Improving a nanobody against a plasmid stabilization system protein

The target is a plasmid stabilization system protein from Cyanobacteriota: MSYSVEFTLDATAEIEALTPTIQERILRKVRWLLDNFEQVNHQALSANLSGLFKLRVGDYRVIYSFVITEKRIIIHKVGHRSSIYS

The starting nanobody, numbered sequentially along its chain and not by an antibody scheme, is: QVQLVESGGGLVQAGGSLRLSCAASGFTLSDYTVNWFRRAPGKEREFVAAIFGGSGFPFYTDSVQGRFTISRDHAKNTVSLQMNSLRPEDTAVYYCAAVRRRGGITTPYWGQGTRVTVSA

Structure prediction before any mutation:
Amino acid sequence: MSYSVEFTLDATAEIEALTPTIQERILRKVRWLLDNFEQVNHQALSANLSGLFKLRVGDYRVIYSFVITEKRIIIHKVGHRSSIYS
Amino acid sequence: QVQLVESGGGLVQAGGSLRLSCAASGFTLSDYTVNWFRRAPGKEREFVAAIFGGSGFPFYTDSVQGRFTISRDHAKNTVSLQMNSLRPEDTAVYYCAAVRRRGGITTPYWGQGTRVTVSA
Repeated sequence: MSYSVEFTLDATAEIEALTPTIQERILRKVRWLLDNFEQVNHQALSANLSGLFKLRVGDYRVIYSFVITEKRIIIHKVGHRSSIYS
Repeated sequence: QVQLVESGGGLVQAGGSLRLSCAASGFTLSDYTVNWFRRAPGKEREFVAAIFGGSGFPFYTDSVQGRFTISRDHAKNTVSLQMNSLRPEDTAVYYCAAVRRRGGITTPYWGQGTRVTVSA
């Protein structure tokens, strides 16, 4: 019933580089996104139709996309809001 | 030299169990996030599970949640994937990948894969 998740290697490595406390906060929020996917108002990364969305976790952002027909979410990047868009 | 080697694959009947191991030599796995991916015949590689290097936090794809357990053994420099209640759709080659980000660059190490076949 729930959505499956795919982490890119870059995303898992970016999460690894964060402190353990921040890692856990991010991962719990990703779990929340999966469990609540159909109720969430997904925030597009830009007005240009890139198909990318952002999930806010304090000062951090998780960049994701999804394939609704496959019930699959792809986590592309994780980083601090000040640097992730560069 | 740096190596990451999977082991523990084999043939098992549906409902059975297998324990895969991902062993590192030449580097310390405890500083790395370890991922398990699988590739079924005719399909693209898919994410199965990860155990994160800092927190030790495990994360599983939905289809294996509750059946598979990822764990780390710092003393043996290994990560294991305990696979219970196996189903035919779990048939795949399983790969581990160790990743760490350094200086803005992600460098993955991949194993060669271990084959898991689940018969009906």

All structures and outcomes here are computed by a structural model, so they are plausible predictions that no measurement has confirmed.

Mutant 1. With D31T/T33V, both in CDR1, the modelled interaction gets much stronger. Binder T33 touches only target E16, whereas V33 also reaches target T12. Binder residue 31 just grazes E16 before and after. In CDR2, F52 gains contact with E16, and the backbones of G53 and G54 form hydrogen bonds to it. Trading a hydroxyl for a methyl at position 33 may seat both loops better on the target helix, though the two changes are not tested separately. Both are carried forward.

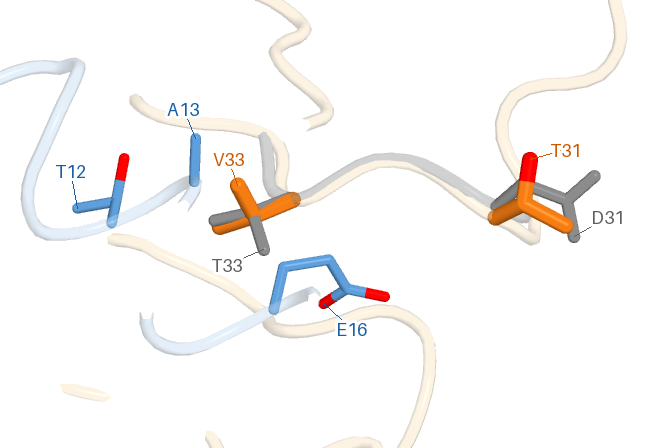
The D31T/T33V changes near target T12, A13 and E16, with old side chains in gray, new ones in orange and target residues in blue. These views use one predicted model apiece and draw its polar contacts as dashes; only those that persist from model to model count as bonds in the text.

Mutant 2. F57K, in CDR2, is expected to hurt binding. The phenylalanine ring lies across target E24, L27 and R28, while lysine keeps only E24. In CDR3, R101 loses its salt bridge to target E14, and T106 lets go of target D10. A positive charge might seem a good match for E24, but the flexible lysine probably cannot replace a ring covering L27, and it may be repelled by R28. F57 stays.

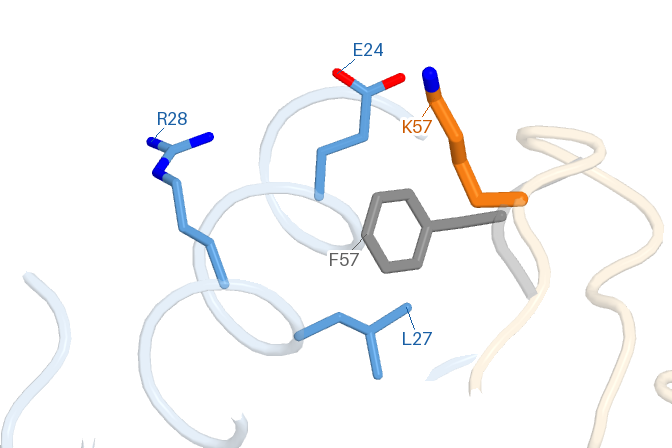
The F57K change beside target E24, L27 and R28.

Mutant 3. Computed binding goes down with S55N/F59V, both in CDR2. Binder S55 touches target P20 and hydrogen-bonds to target Q23 through both backbone and side chain, but asparagine finds no lasting partner. Binder F59 fills a largely hydrophobic patch made of target V5, F7, L27, V30, R31 and L34, of which the smaller valine reaches only F7 and L27. Framework F47 also loses its backbone hydrogen bond to target E6. Either change could explain the decline, which comes despite a new salt bridge from binder D62 to target R31. Neither is kept.

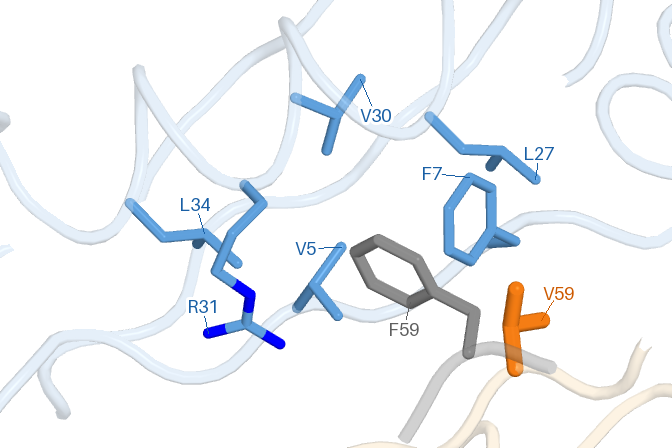
The F59V change among target V5, F7, L27, V30, R31 and L34.

Mutant 4. A nanobody with S55I as its only new change is predicted to bind more weakly than the best design so far. Isoleucine still rests against target P20, but the hydrogen bonds to target Q23 disappear, as does the one from neighbouring binder G54 to target E16. This part of CDR2 seems to depend on a small hydroxyl side chain, which a branched hydrocarbon cannot imitate. Serine is retained.

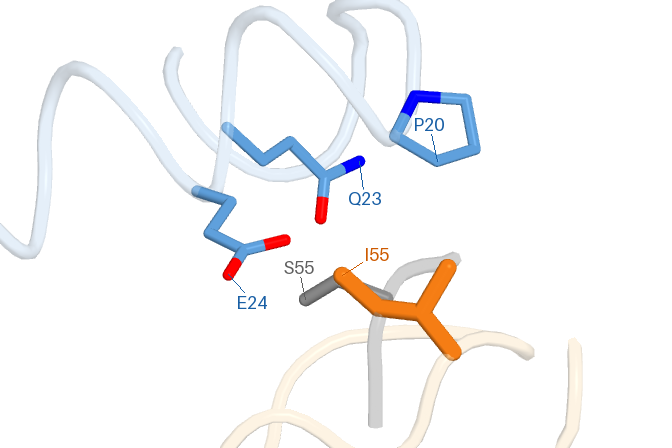
The S55I change next to target P20, Q23 and E24.

Mutant 5. S55F/R101V alters CDR2 and CDR3, and the modelled interaction gets weaker. Like isoleucine, phenylalanine at 55 touches target P20 and gives up the hydrogen bonds to target Q23. Valine at 101 stays against target A13 and E14 but cannot form arginine's salt bridge to E14. The two effects cannot be separated here, although the repeated loss of Q23 points toward position 55. Both changes are dropped.

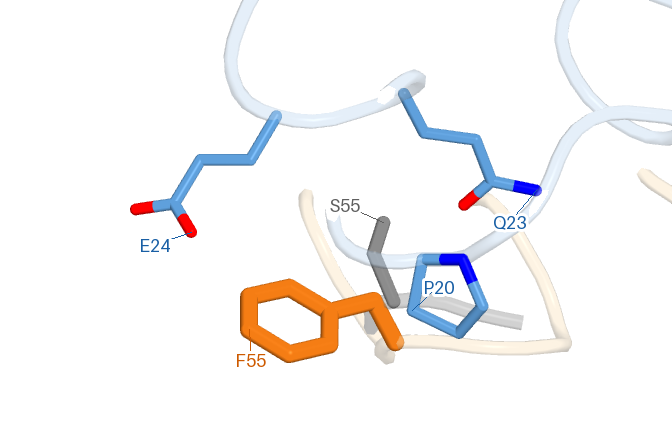
The S55F change with target P20, Q23 and E24.

Mutant 6. R101N, in CDR3, leaves computed binding about the same. The shorter, neutral asparagine keeps contact with target A13 but loses target E14, salt bridge included. That bridge apparently adds little, as is common for charge pairs at a protein surface, where water competes for both partners. With nothing gained, the best design so far keeps R101.

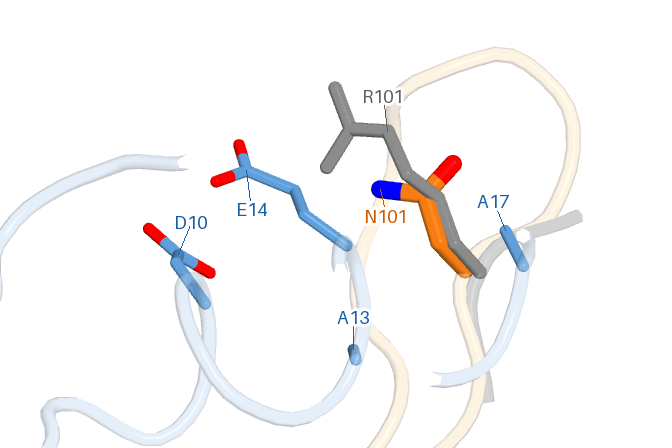
The R101N change facing target D10, A13, E14 and A17.

Mutant 7. Computed binding goes down sharply with F52D/G54Y, in CDR2. Before these changes, binder F52 nestles among target T12, I15, E16 and L27, and the G54 backbone hydrogen-bonds to E16. The mutant cannot be placed reliably on the target, so there are no new contacts to interpret. Burying an aspartate beside hydrophobic residues and a glutamate is likely to be costly, and replacing glycine with tyrosine could distort the loop. The pair is discarded.

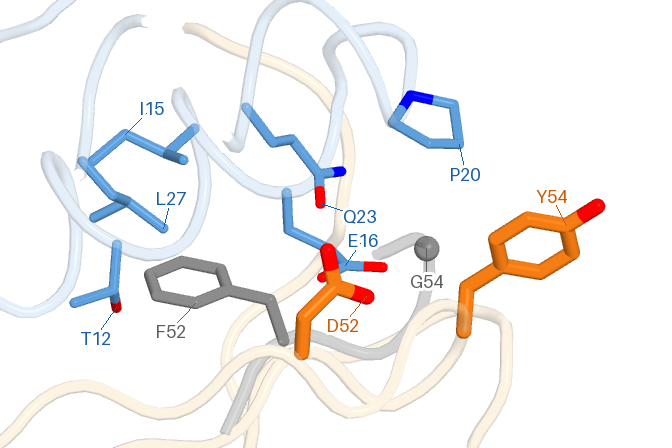
The F52D/G54Y mutant laid onto the earlier design's pose, with target T12, I15, E16, P20, Q23 and L27.

Mutant 8. F52K/R100I, in CDR2 and CDR3, is expected to hurt binding severely. Again the model settles on no trustworthy arrangement of the complex. In the best design so far, R100 only brushes target A13, whereas F52 is well engaged around target I15 and L27. The lost ring is therefore the likelier cause. Position 52 appears to tolerate neither sign of charge, although each charged residue is tested alongside a second change. F52 and R100 remain.

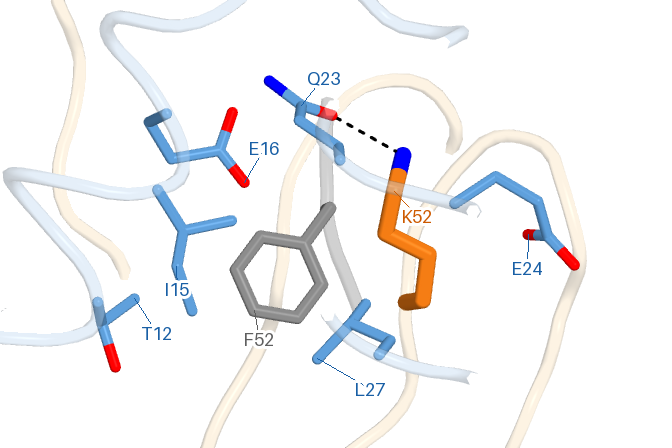
The F52K change with target T12, I15, E16, Q23, E24 and L27.

Mutant 9. With T31K/G53H, in CDR1 and CDR2, the nanobody is predicted to bind more weakly. Lysine at 31 hardly reaches target E16, just like threonine, so the opposite charges yield no salt bridge. Histidine at 53 leans on E16, but the backbone hydrogen bonds from binder positions 53 and 54 to that glutamate are lost. A side chain here plausibly blocks the close approach that glycine allows. Neither change is adopted.

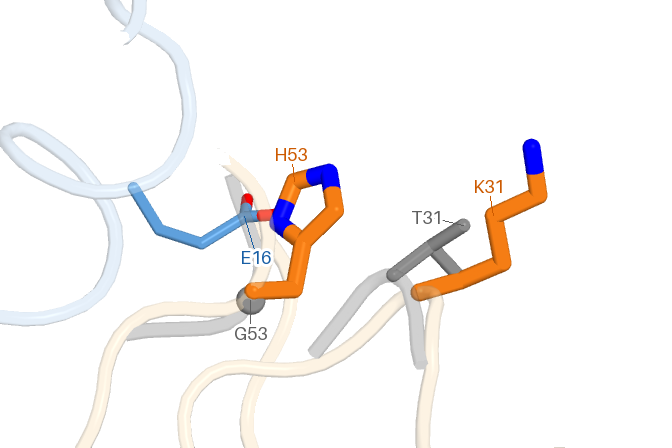
The T31K/G53H changes around target E16.

Mutant 10. V33T/P108T restores the original CDR1 threonine and alters CDR3, and computed binding goes down. Binder residue 33 loses target T12, while F52 and the G53 backbone lose target E16, undoing several gains from mutant 1. Other contacts appear, including those of binder R100 and R101 with E16. Residue 108 only skims target L9 as either proline or threonine. The pattern suggests that valine is the better fit at 33, though P108T may share the blame. The best design so far is unchanged.

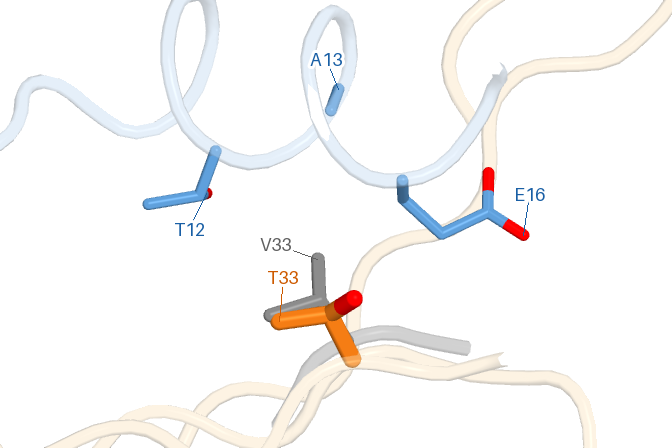
The V33T change beside target T12, A13 and E16.

Mutant 11. The modelled interaction gets stronger with F52Y, in CDR2. Tyrosine keeps the ring against target I15, E16 and L27, and exchanges target T12 for Q23. Its hydroxyl may suit the polar edge of this site, although no hydrogen bond from it is seen. Farther away, framework D62 gains a hydrogen bond to the backbone of target Y3 and binder V99 picks up T12, while binder N35 and F37 lose target T12 and L9, respectively. The benefit may thus come from a small shift of the whole nanobody. Y52 is carried forward.

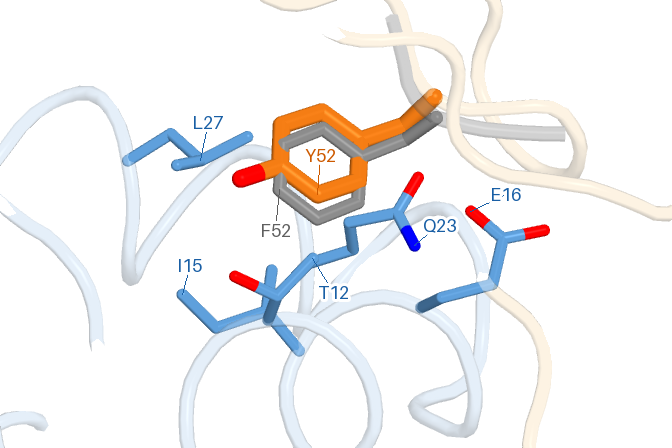
The F52Y change among target T12, I15, E16, Q23 and L27.

Mutant 12. P108V, in CDR3, is expected to help binding. Proline by now sits against target L9, and valine does too, so the local contact does not explain the gain. Elsewhere in the loop, V99 gains target A13, R100 meets target E16, and the R101 backbone hydrogen-bonds to E16. Meanwhile binder V33 loses target T12, and G53 loses its bond to E16. Removing the rigid proline may let CDR3 settle along the helix while keeping a hydrophobic partner for L9. V108 joins the best design so far.

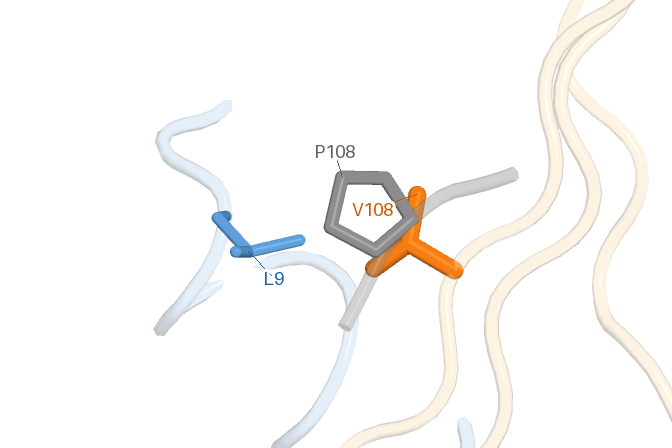
The P108V change next to target L9.

Mutant 13. Computed binding goes down with N35Y, in CDR1. Asparagine makes only glancing contact with target T12, whereas tyrosine presses on target F7 and T12 and hydrogen-bonds to T12. These added contacts do not account for the result. The large ring may crowd the middle of the interface, a reminder that more contact need not mean a better fit. N35 stays.

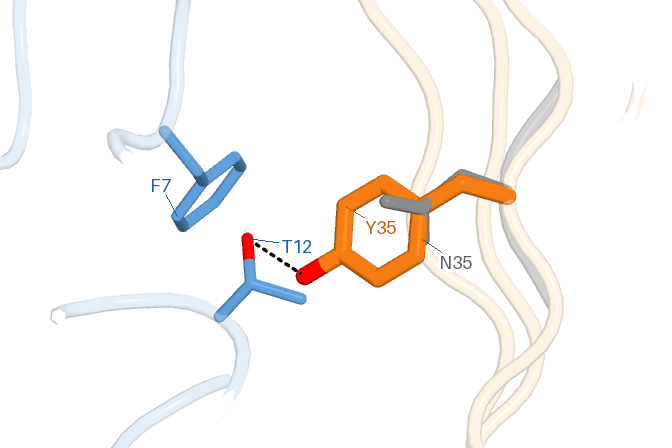
The N35Y change with target F7 and T12.

Mutant 14. Y52W, in CDR2, gives a nanobody predicted to bind more weakly. Tryptophan keeps all of tyrosine's partners, adds target F7 and T12, and hydrogen-bonds to the T12 backbone. However, framework T61 and D62 lose their hydrogen bonds to the backbones of target V5 and Y3. The larger ring seems to gain local contact at the cost of drawing the framework away from the target's N-terminal segment. Tyrosine is kept.

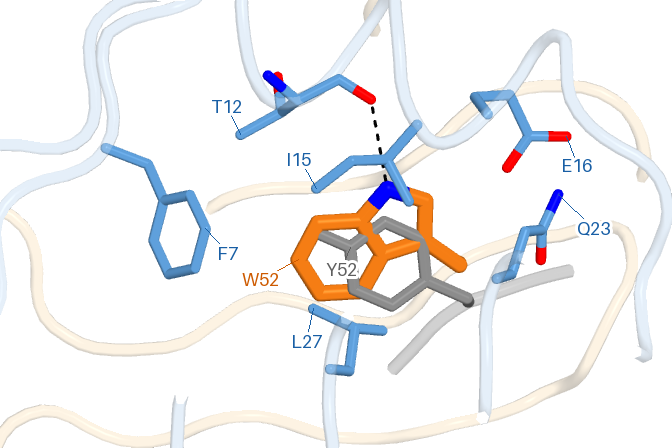
The Y52W change among target F7, T12, I15, E16, Q23 and L27.

Mutant 15. With V33H/R102K, in CDR1 and CDR3, the modelled interaction gets much weaker. Both original residues engage target E16, V33 by close contact and R102 through a salt bridge. The mutant's position on the target is too uncertain to show what replaces them. Histidine may be too bulky at 33, and lysine, despite keeping the charge, may lack arginine's reach and hydrogen-bonding geometry. Either or both could be responsible, and neither is kept.

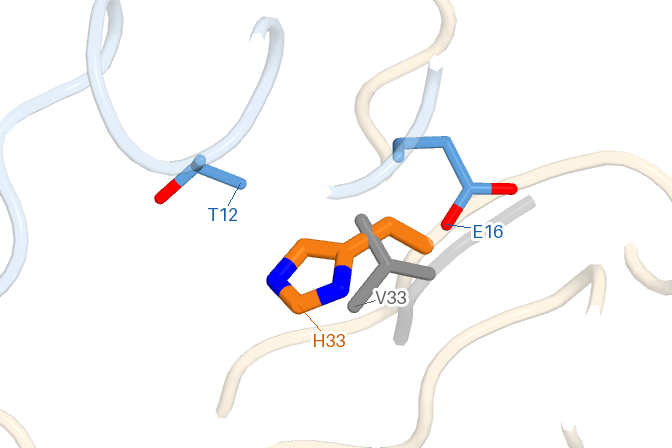
The V33H change near target T12 and E16.

Mutant 16. Y52F returns CDR2 to its starting sequence, and computed binding falls steeply. Without the hydroxyl, the ring leaves target Q23 and returns to target T12. Some earlier contacts come back, such as binder F37 with target L9, but framework T61 and D62 lose their hydrogen bonds to the backbones of target V5 and Y3. Tryptophan causes the same loss, which supports the inference that tyrosine holds the nanobody in an orientation that suits these distant bonds. Y52 stays.

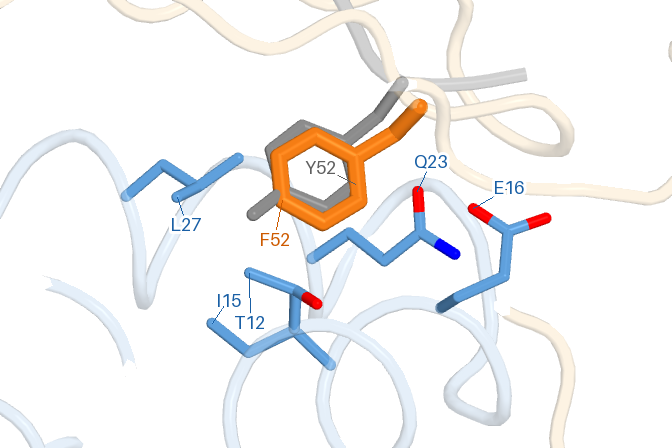
The Y52F change beside target T12, I15, E16, Q23 and L27.

The best design overall is mutant 12, which carries D31T/T33V/F52Y/P108V and is predicted to bind much more tightly than the starting nanobody, with a confidently modelled interface. Its sequence is: QVQLVESGGGLVQAGGSLRLSCAASGFTLSTYVVNWFRRAPGKEREFVAAIYGGSGFPFYTDSVQGRFTISRDHAKNTVSLQMNSLRPEDTAVYYCAAVRRRGGITTVYWGQGTRVTVSA

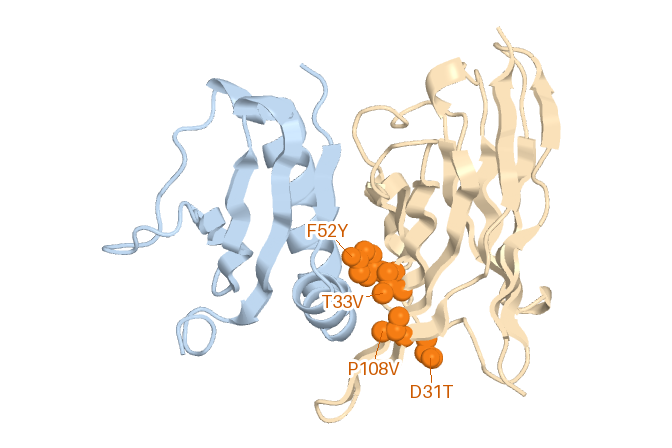
The whole final complex, with the target in pale blue, the binder in pale orange and the side chains that differ from the start as orange spheres.

Against this target, the predictions favor aromatic CDR2 residues gathered around target L27. Binder position 52 does best as tyrosine, spanning target I15, E16, Q23 and L27, ahead of both phenylalanine and tryptophan. Binder F57 covers the helix at target E24, L27 and R28, and F59 fills the patch around target F7, V30 and L34. The turn within CDR2 is best left small, with glycines at 53 and 54 and a serine at 55 to hydrogen-bond with target Q23.

Along the helix running from target L9 to A17, the predictions favor compact hydrophobic side chains: valine at binder 108, probably valine at 33, and the unchanged V99. Binder R100, R101 and R102 surround target E16, although asparagine serves about as well at 101 where it is tested. The framework also carries part of the interface, with F47, T61 and D62 holding the target's N-terminal segment, and Y60, D62 and Q65 engaging target R31.

The predictions argue against putting charges in place of the CDR2 rings, adding bulk at binder 35 or 55, and, on the evidence of paired changes, enlarging 33 or 53 or shrinking 59. They also disfavor changes that add contacts locally while breaking the framework's hydrogen bonds to the target backbone.